Designing a minibinder against a luciferase domain-containing protein

The target is a luciferase domain-containing protein from Nonomuraea.

Target sequence: MAELRSWPALAARDGRRGTTFAVSGTEIVRLSGADEIQVRLTAPAIDRLRPYLSTCEQVQACEDRAWVAVYVDAEPDLALLLALTSVAIKAHVP

Starting binder sequence: MNYESMSVQELAEYLRALFRGSPSPAEAIRRIEEFRRALEELARSPGRSEAEREFIEDVVDIAGYQLAYLRRRLAQ

The predicted pose of the binder on its target:
Amino acid sequence: MAELRSWPALAARDGRRGTTFAVSGTEIVRLSGADEIQVRLTAPAIDRLRPYLSTCEQVQACEDRAWVAVYVDAEPDLALLLALTSVAIKAHVP
Amino acid sequence: MNYESMSVQELAEYLRALFRGSPSPAEAIRRIEEFRRALEELARSPGRSEAEREFIEDVVDIAGYQLAYLRRRLAQ
Repeated sequence: MAELRSWPALAARDGRRGTTFAVSGTEIVRLSGADEIQVRLTAPAIDRLRPYLSTCEQVQACEDRAWVAVYVDAEPDLALLLALTSVAIKAHVP
Repeated sequence: MNYESMSVQELAEYLRALFRGSPSPAEAIRRIEEFRRALEELARSPGRSEAEREFIEDVVDIAGYQLAYLRRRLAQ
């Protein structure tokens, strides 16, 4: 999470419900638990990337089909989270 | 390695294997750079559907993000 605060495309918000990050007013990253971070990839991007996402054991579906949950326990999980966050930014930047 | 014969699932699995299975960050960078260049060429080739090409372009982007991460780790 600390690394994401340094990203110029992201606006961080700290609240009593936890930390979220937004692009142009749209939330794309949010904390959901101790080691679960949710990323808004969008439904079209998830559909396109399904063969890749299916290789990622730390990535699971959310109730909202535009989001995925990423479980971060180790450094490779963080690397995956940062890569998916970059995908989400691209999907939300005109 | 004949990337033109690989399915999109196989290409995805191979990128994951390069990132996780290389013996060092420096070796991972070399292998992922080579694969990314091959993917860029594959995305321009006439053998793939539009959906496959879009997927390959997304994987090129992901490889680039992984390279940026690995390069930062080497700089530390």

All structures and binding effects described here are predicted by computation, and none is measured in a laboratory.

Round 1. Q: With the starting binder as the current lead, what happens if we change V to Y at position 8, Q to F at position 9 and D to F at position 58? A: The variant scores far below the lead. Binder F58 reaches a hydrophobic target patch that includes L80, L84 and V87, but gives up aspartate's salt bridge to target R48. Positions 8 and 9 leave target P51, and the binder shifts. New hydrophobic contact apparently fails to repay these losses, though no single substitution can be blamed.

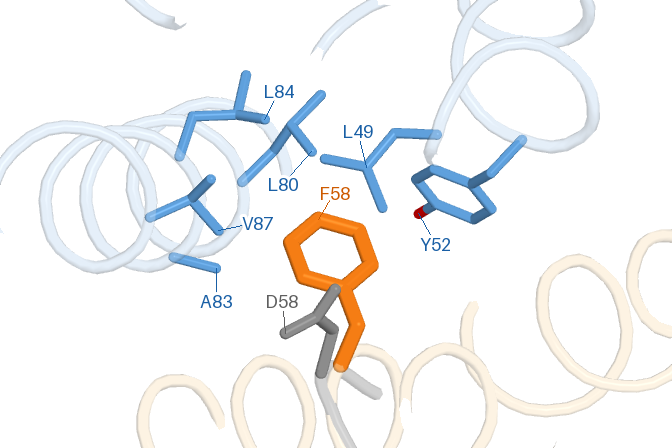
D to F at position 58, with the old side chain gray, the new one orange, and target residues including L49, L80 and V87 blue. Each close-up shows one of several predicted models, with close polar atoms joined by dashes; the text counts only contacts that most of the models share.

Round 2. Q: What does Q to L at position 66 do? A: It is predicted to be very damaging. Q66, on the binder's third helix, hydrogen-bonds to target Y52, which a leucine side chain cannot do. The variant has no reliable placement on the target, suggesting that the starting design depends on this bond.

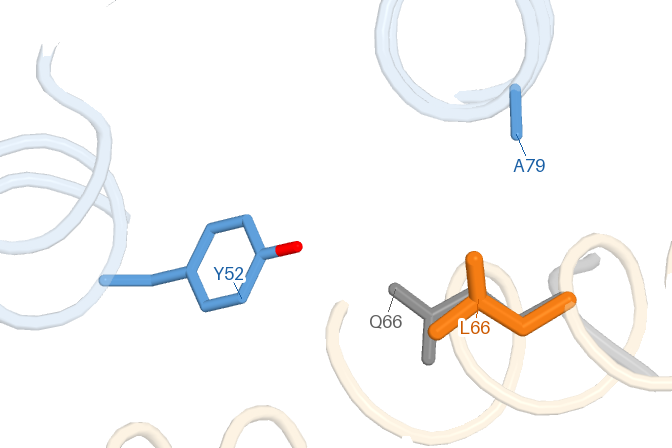
Q to L at position 66, with target Y52 and A79.

Round 3. Q: How about Q to E at position 9? A: This is predicted to diminish binding. Q9, on the binder's first helix, rests against target P51 and hydrogen-bonds to target S54. Glutamate, similar in shape but negatively charged, keeps neither contact steadily.

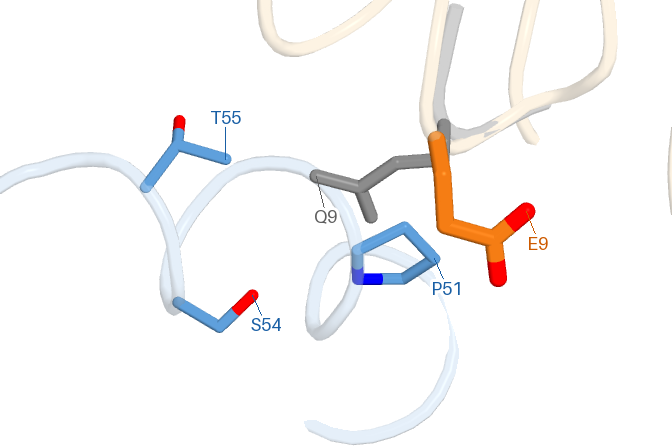
Q to E at position 9, with target P51, S54 and T55.

Round 4. Q: Suppose we combine A to L at position 12, F to W at position 55 and D to K at position 61? A: The result scores far below the lead. In the lead, A12 and F55 both lie against target Y52, while D61 pairs with target K90. Crowding and charge repulsion are plausible causes, but the modelled complex is too uncertain to show either.

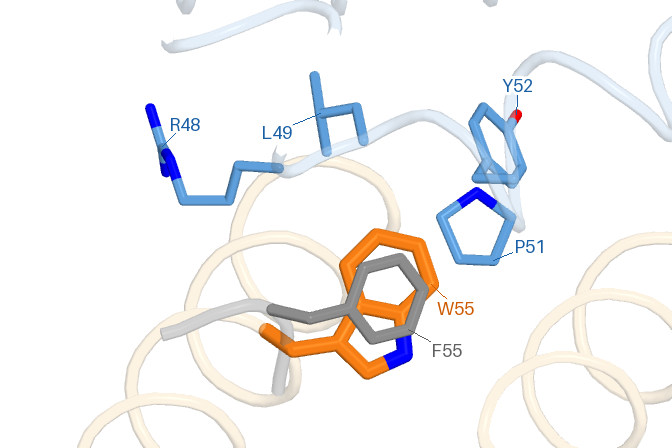
F to W at position 55, with target L49, P51 and Y52.

Round 5. Q: What follows from R to E at position 16, D to Q at position 58 and Y to F at position 65? A: Together they are predicted to diminish binding sharply. Binder position 16 trades its hydrogen bond to the backbone of target T55 for one to Y52, and binder F65 leaves target V87 while reaching W7 and L82. The binder's neutral Q58 still touches target L49 but has no salt bridge to R48, a loss shared with round 1 that may contribute.

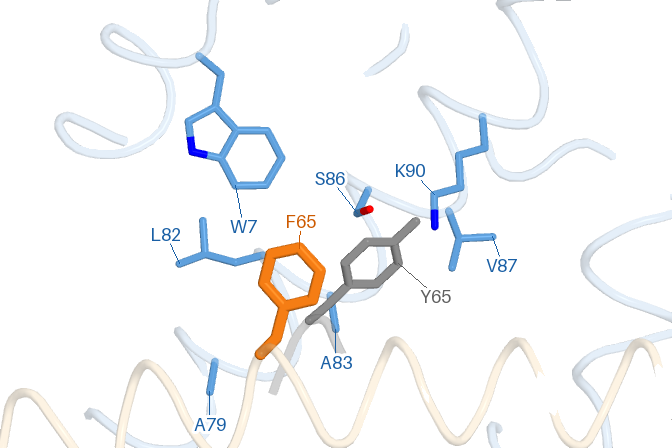
Y to F at position 65, with target W7, L82, A83 and S86.

Round 6. Q: What would you expect from Q to S at position 9, I to V at position 62 and Y to W at position 69? A: The set is predicted to be highly damaging. The lead's Q9 bonds to target S54, its I62 contacts target Y52 and V87, and its Y69 hydrogen-bonds to target E75. Changing side-chain size could disturb any of these, but no dependable structure emerges to tell us which.

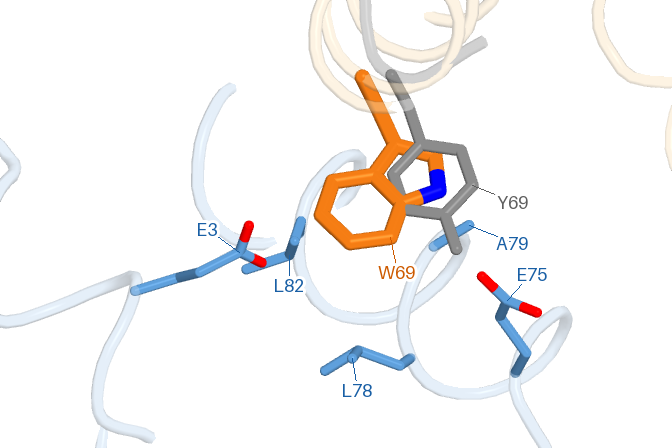
Y to W at position 69, with target E75, A79 and L82.

Round 7. Q: And Q to E at position 9, L to F at position 15 and Q to L at position 66? A: This design scores far above the starting binder and becomes the current lead, carrying all three substitutions forward. Where binder L15 only grazes target Y52, the larger, aromatic F15 sits against it. Binder L66 gives up the hydrogen bond to Y52 and covers target A79 and A83, small nonpolar residues that suit leucine. Binder I62 also gains target L49, although binder R16 and F19 lose some packing. Since E9 and L66 each score below the start alone, F15 appears to make the difference, perhaps by engaging Y52 in place of Q66. It is not tested by itself, however.

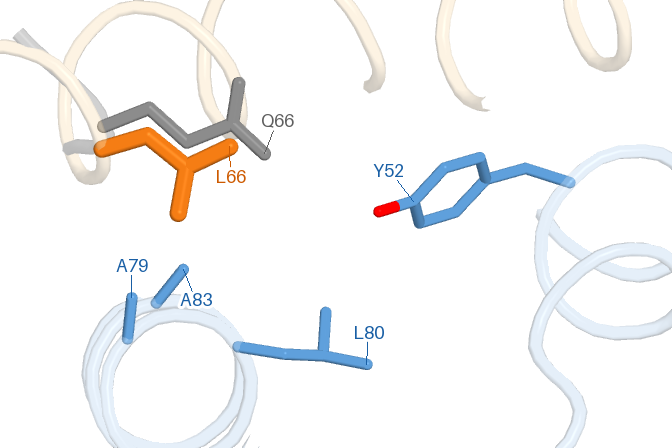
Q to L at position 66, with target Y52, A79, L80 and A83.

Round 8. Q: What is the effect of Y to G at position 69? A: It is predicted to diminish binding greatly. Binder Y69 hydrogen-bonds to target E75 and lays its ring against E75, A79 and L82. Glycine has no side chain for either job, and the binder adopts a different pose. Its flexibility may also weaken the helix.

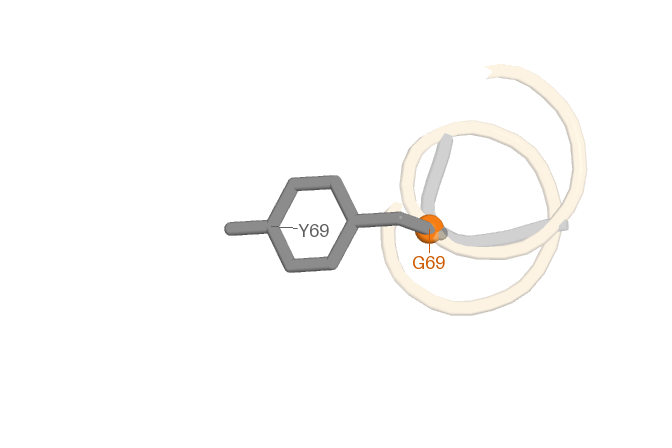
Y to G at position 69, with no target residue near enough to draw.

Round 9. Q: How does the binder fare with I to M at position 62, Y to N at position 69 and R to H at position 73? A: It scores far below the lead, and its position on the target becomes uncertain. The lead's I62 fits against target L49, Y52 and V87, while its Y69 and R73 both engage target E75. The shorter asparagine and histidine may fail to hold that glutamate, though methionine could share the blame.

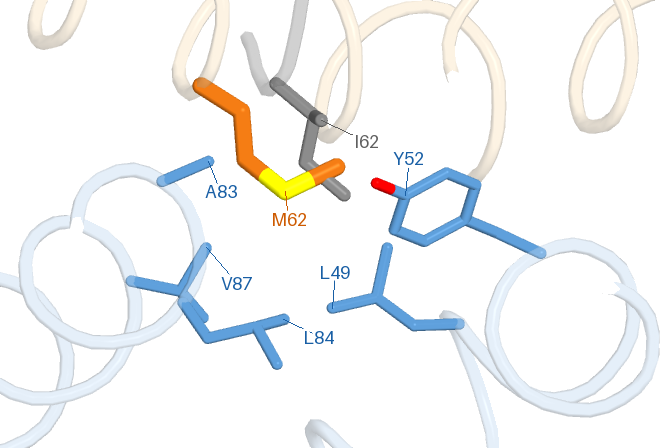
I to M at position 62, with target L49, Y52 and V87.

Round 10. Q: What about I to V at position 62, A to K at position 68 and R to E at position 73? A: The combination is predicted to be severely damaging. With no trustworthy pose, we can only reason from the lead, whose A68 has no lasting target contact. Valine trims a hydrophobic side chain at the interface, and binder E73 would face target E75 with a like charge instead of a salt bridge.

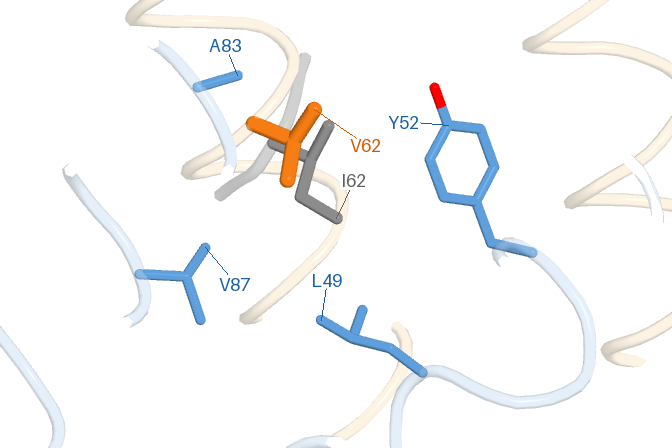
I to V at position 62, with target L49, Y52, A83 and V87.

Round 11. Q: What does E to S at position 57 do? A: It is predicted to boost binding, and S57 joins the current lead. Neither residue at this third-helix position touches the target steadily. The gains appear on the binder's first helix, where F19 now meets target P76 and A79, and R20 meets target P76. The effect seems indirect, and the contacts do not reveal how it arises.

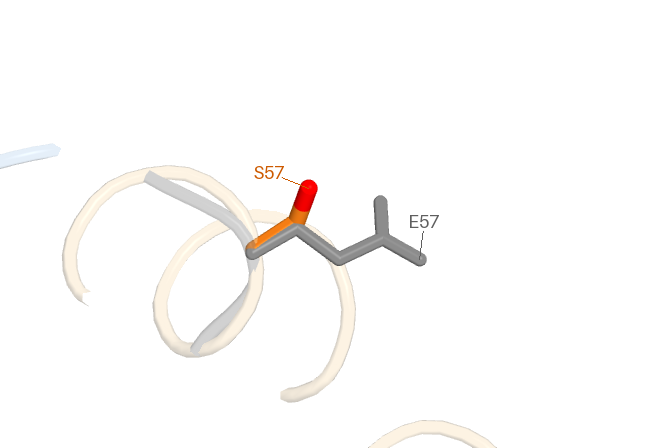
E to S at position 57, with no target residue near enough to draw.

Round 12. Q: Where does Y to V at position 65 leave us? A: The variant scores below the lead. Binder Y65 spreads across target A83, S86 and V87, whereas valine contacts L82 and A83. The packing just gained by binder F19 and R20 also disappears. A small branched side chain seems to cover this stretch of target helix less well than a ring.

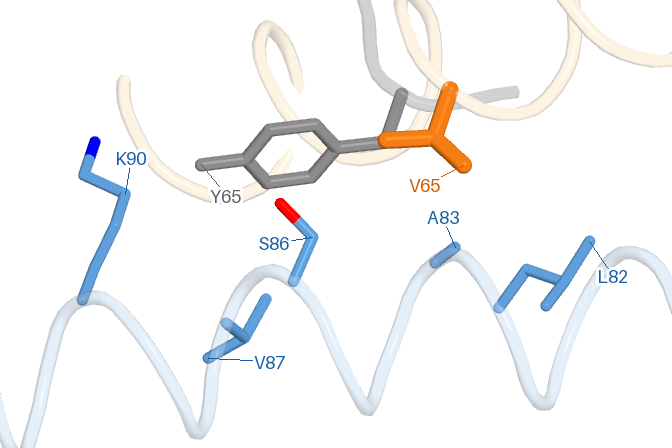
Y to V at position 65, with target L82, A83, S86 and V87.

Round 13. Q: What if Y to V at position 65 comes with M to P at position 1 and V to M at position 59? A: This too scores below the lead. Binder position 1, in a loop, makes no stable contact either way, while M59 newly reaches target Y52. The losses of round 12 recur, so the extra contact does not appear to compensate for valine.

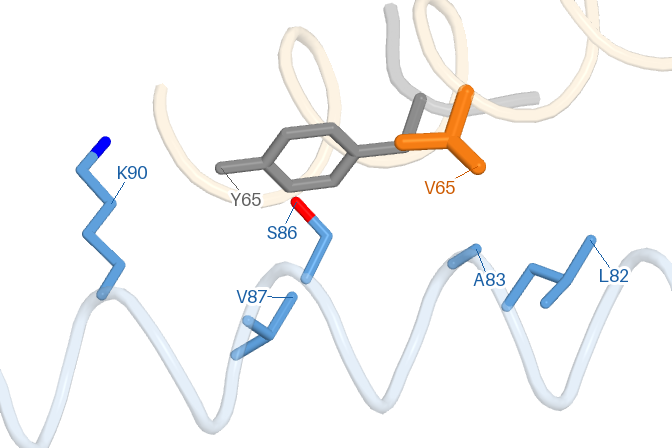
Y to V at position 65, beside target L82, A83, V87 and K90.

Round 14. Q: How do V to R at position 8, R to F at position 20 and D to T at position 61 work out? A: They are predicted to diminish binding steeply. Binder R8 and F20 still touch target P51 and P76, respectively. However, the salt bridge from binder R20 to target D77 is gone, and binder T61 offers target K90 a hydrogen bond in place of a charge pair. Either loss may matter, but this round cannot separate the substitutions.

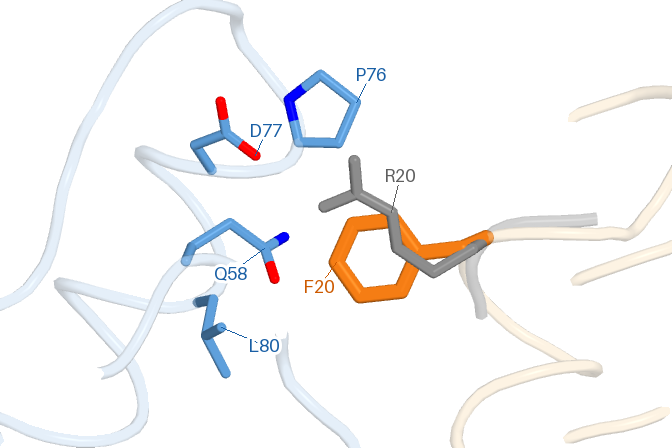
R to F at position 20, with target Q58, P76, D77 and L80.

Round 15. Q: And V to R at position 8 with V to M at position 59 and D to T at position 61? A: Again the design scores far below the lead. Binder R8 adds a hydrogen bond to the backbone of target R48, and binder M59 meets target Y52. Against that, the salt bridge to target K90 is lost, binder R16 drops its bond to target T55, and binder F19 leaves target P76 and A79. New contacts can evidently come at the expense of established ones.

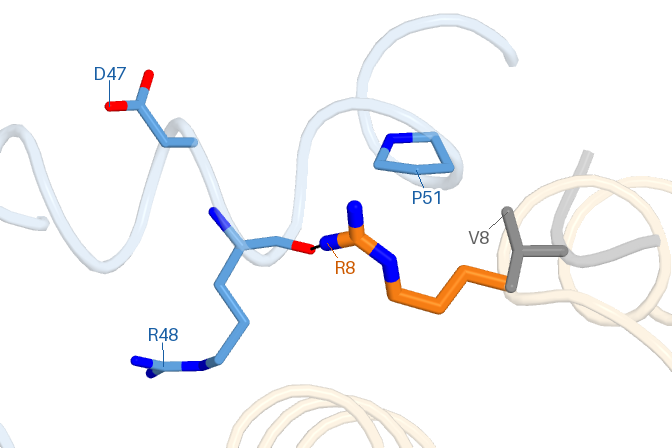
V to R at position 8, with target D47, R48 and P51.

Round 16. Q: What does V to R at position 8 do alone? A: It is predicted to be very damaging. Arginine keeps valine's contact with target P51, yet binder R20 loses target P76 and D77, and binder F55 loses target L49. The long, charged side chain may disturb how the binder sits. It could account for much of the drop in rounds 14 and 15, leaving the cost of its companions unknown.

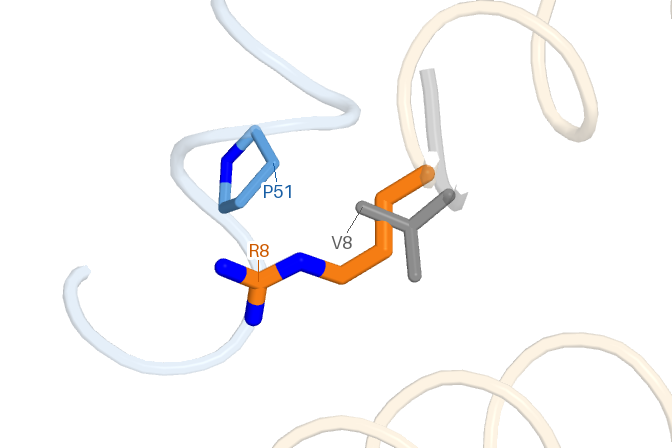
V to R at position 8, with target P51.

Round 17. Q: What comes of R to E at position 20, Y to E at position 65 and L to M at position 66? A: The trio is predicted to diminish binding. Binder E20 cannot pair with target D77 and merely brushes target Q58. Binder E65 hydrogen-bonds to target S86 but loses V87, while binder M66 contacts target L80 instead of A79 and A83. Reversing the charge near D77 is one plausible cost among several.

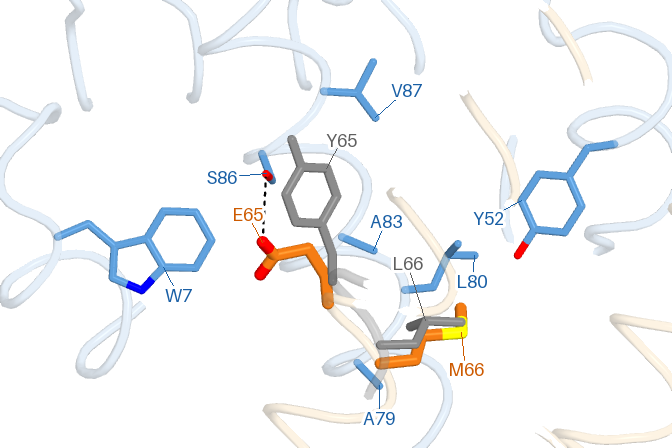
Y to E at position 65 and L to M at position 66, with target A79, L80, A83, S86 and V87.

Round 18. Q: Suppose we try F to I at position 15, D to V at position 58 and Y to F at position 65? A: The result scores far below the lead, and the binder sits differently. Binder I15 loses target Y52, binder V58 has no charge to offer target R48, and binder F65 moves from target S86 and V87 toward W7, A79 and L82. Any of these could contribute.

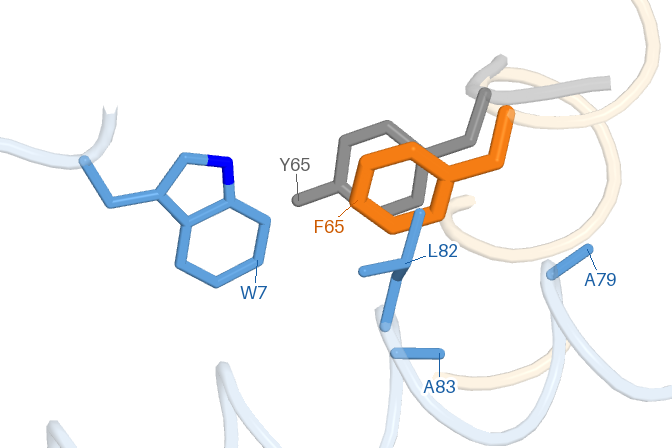
Y to F at position 65, with target W7, A79, L82 and A83.

Round 19. Q: What would you expect from F to M at position 15, F to W at position 55 and I to M at position 62? A: They are predicted to be strongly damaging. All three lead residues cluster around target Y52. Their replacements remain hydrophobic, yet no convincing complex is modelled, which suggests that shape matters here as well as nonpolar character.

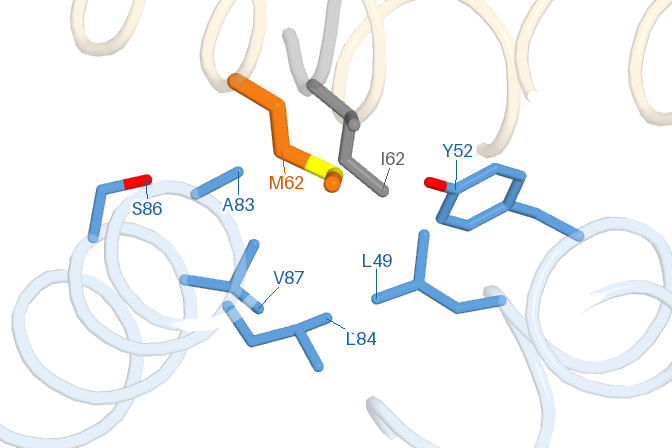
I to M at position 62, with target L49, Y52, L84 and V87.

The best design overall is the lead from round 11, which scores far above the start. It carries Q to E at position 9, L to F at position 15, E to S at position 57 and Q to L at position 66.

Final binder sequence: MNYESMSVEELAEYFRALFRGSPSPAEAIRRIEEFRRALEELARSPGRSEAEREFISDVVDIAGYLLAYLRRRLAQ

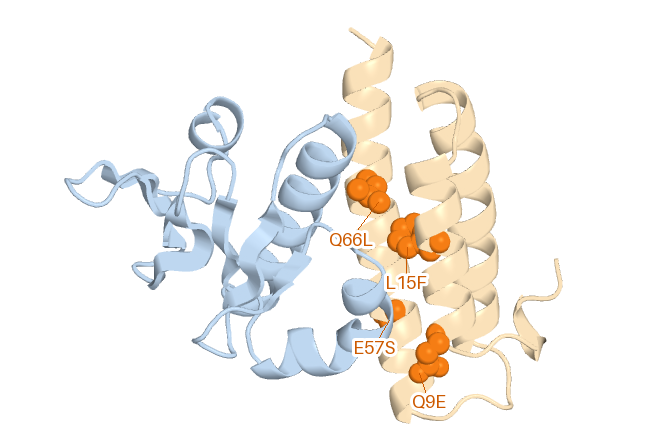
The final complex, with the target pale blue, the binder pale orange and the side chains that differ from the start as orange spheres.

What, then, does this target want? The predictions favor a closely fitted hydrophobic center. Binder A12, F15, F55 and I62 gather around target Y52, and the compact binder V8 rests on target P51. Along the target helix running from E75 to K90, the favored binder places aromatic rings at positions 19, 65 and 69 and leucine at 66. Single substitutions give the most direct support for V8, Y65 and Y69. L66 and E9 are predicted to be advantageous only as part of the set containing F15, while S57 seems to help from outside the interface.

Around that center, the predictions favor complementary charges: binder D58 and D61 opposite target R48 and K90, and binder R20, R72 and R73 opposite target D77, E3 and E75, respectively. None of these pairs is tested alone, so their individual worth is uncertain. The predictions argue against arginine at binder position 8, small replacements for the tyrosines at 65 and 69, and combinations that break salt bridges or swap the binder's F55 and I62 for differently shaped side chains.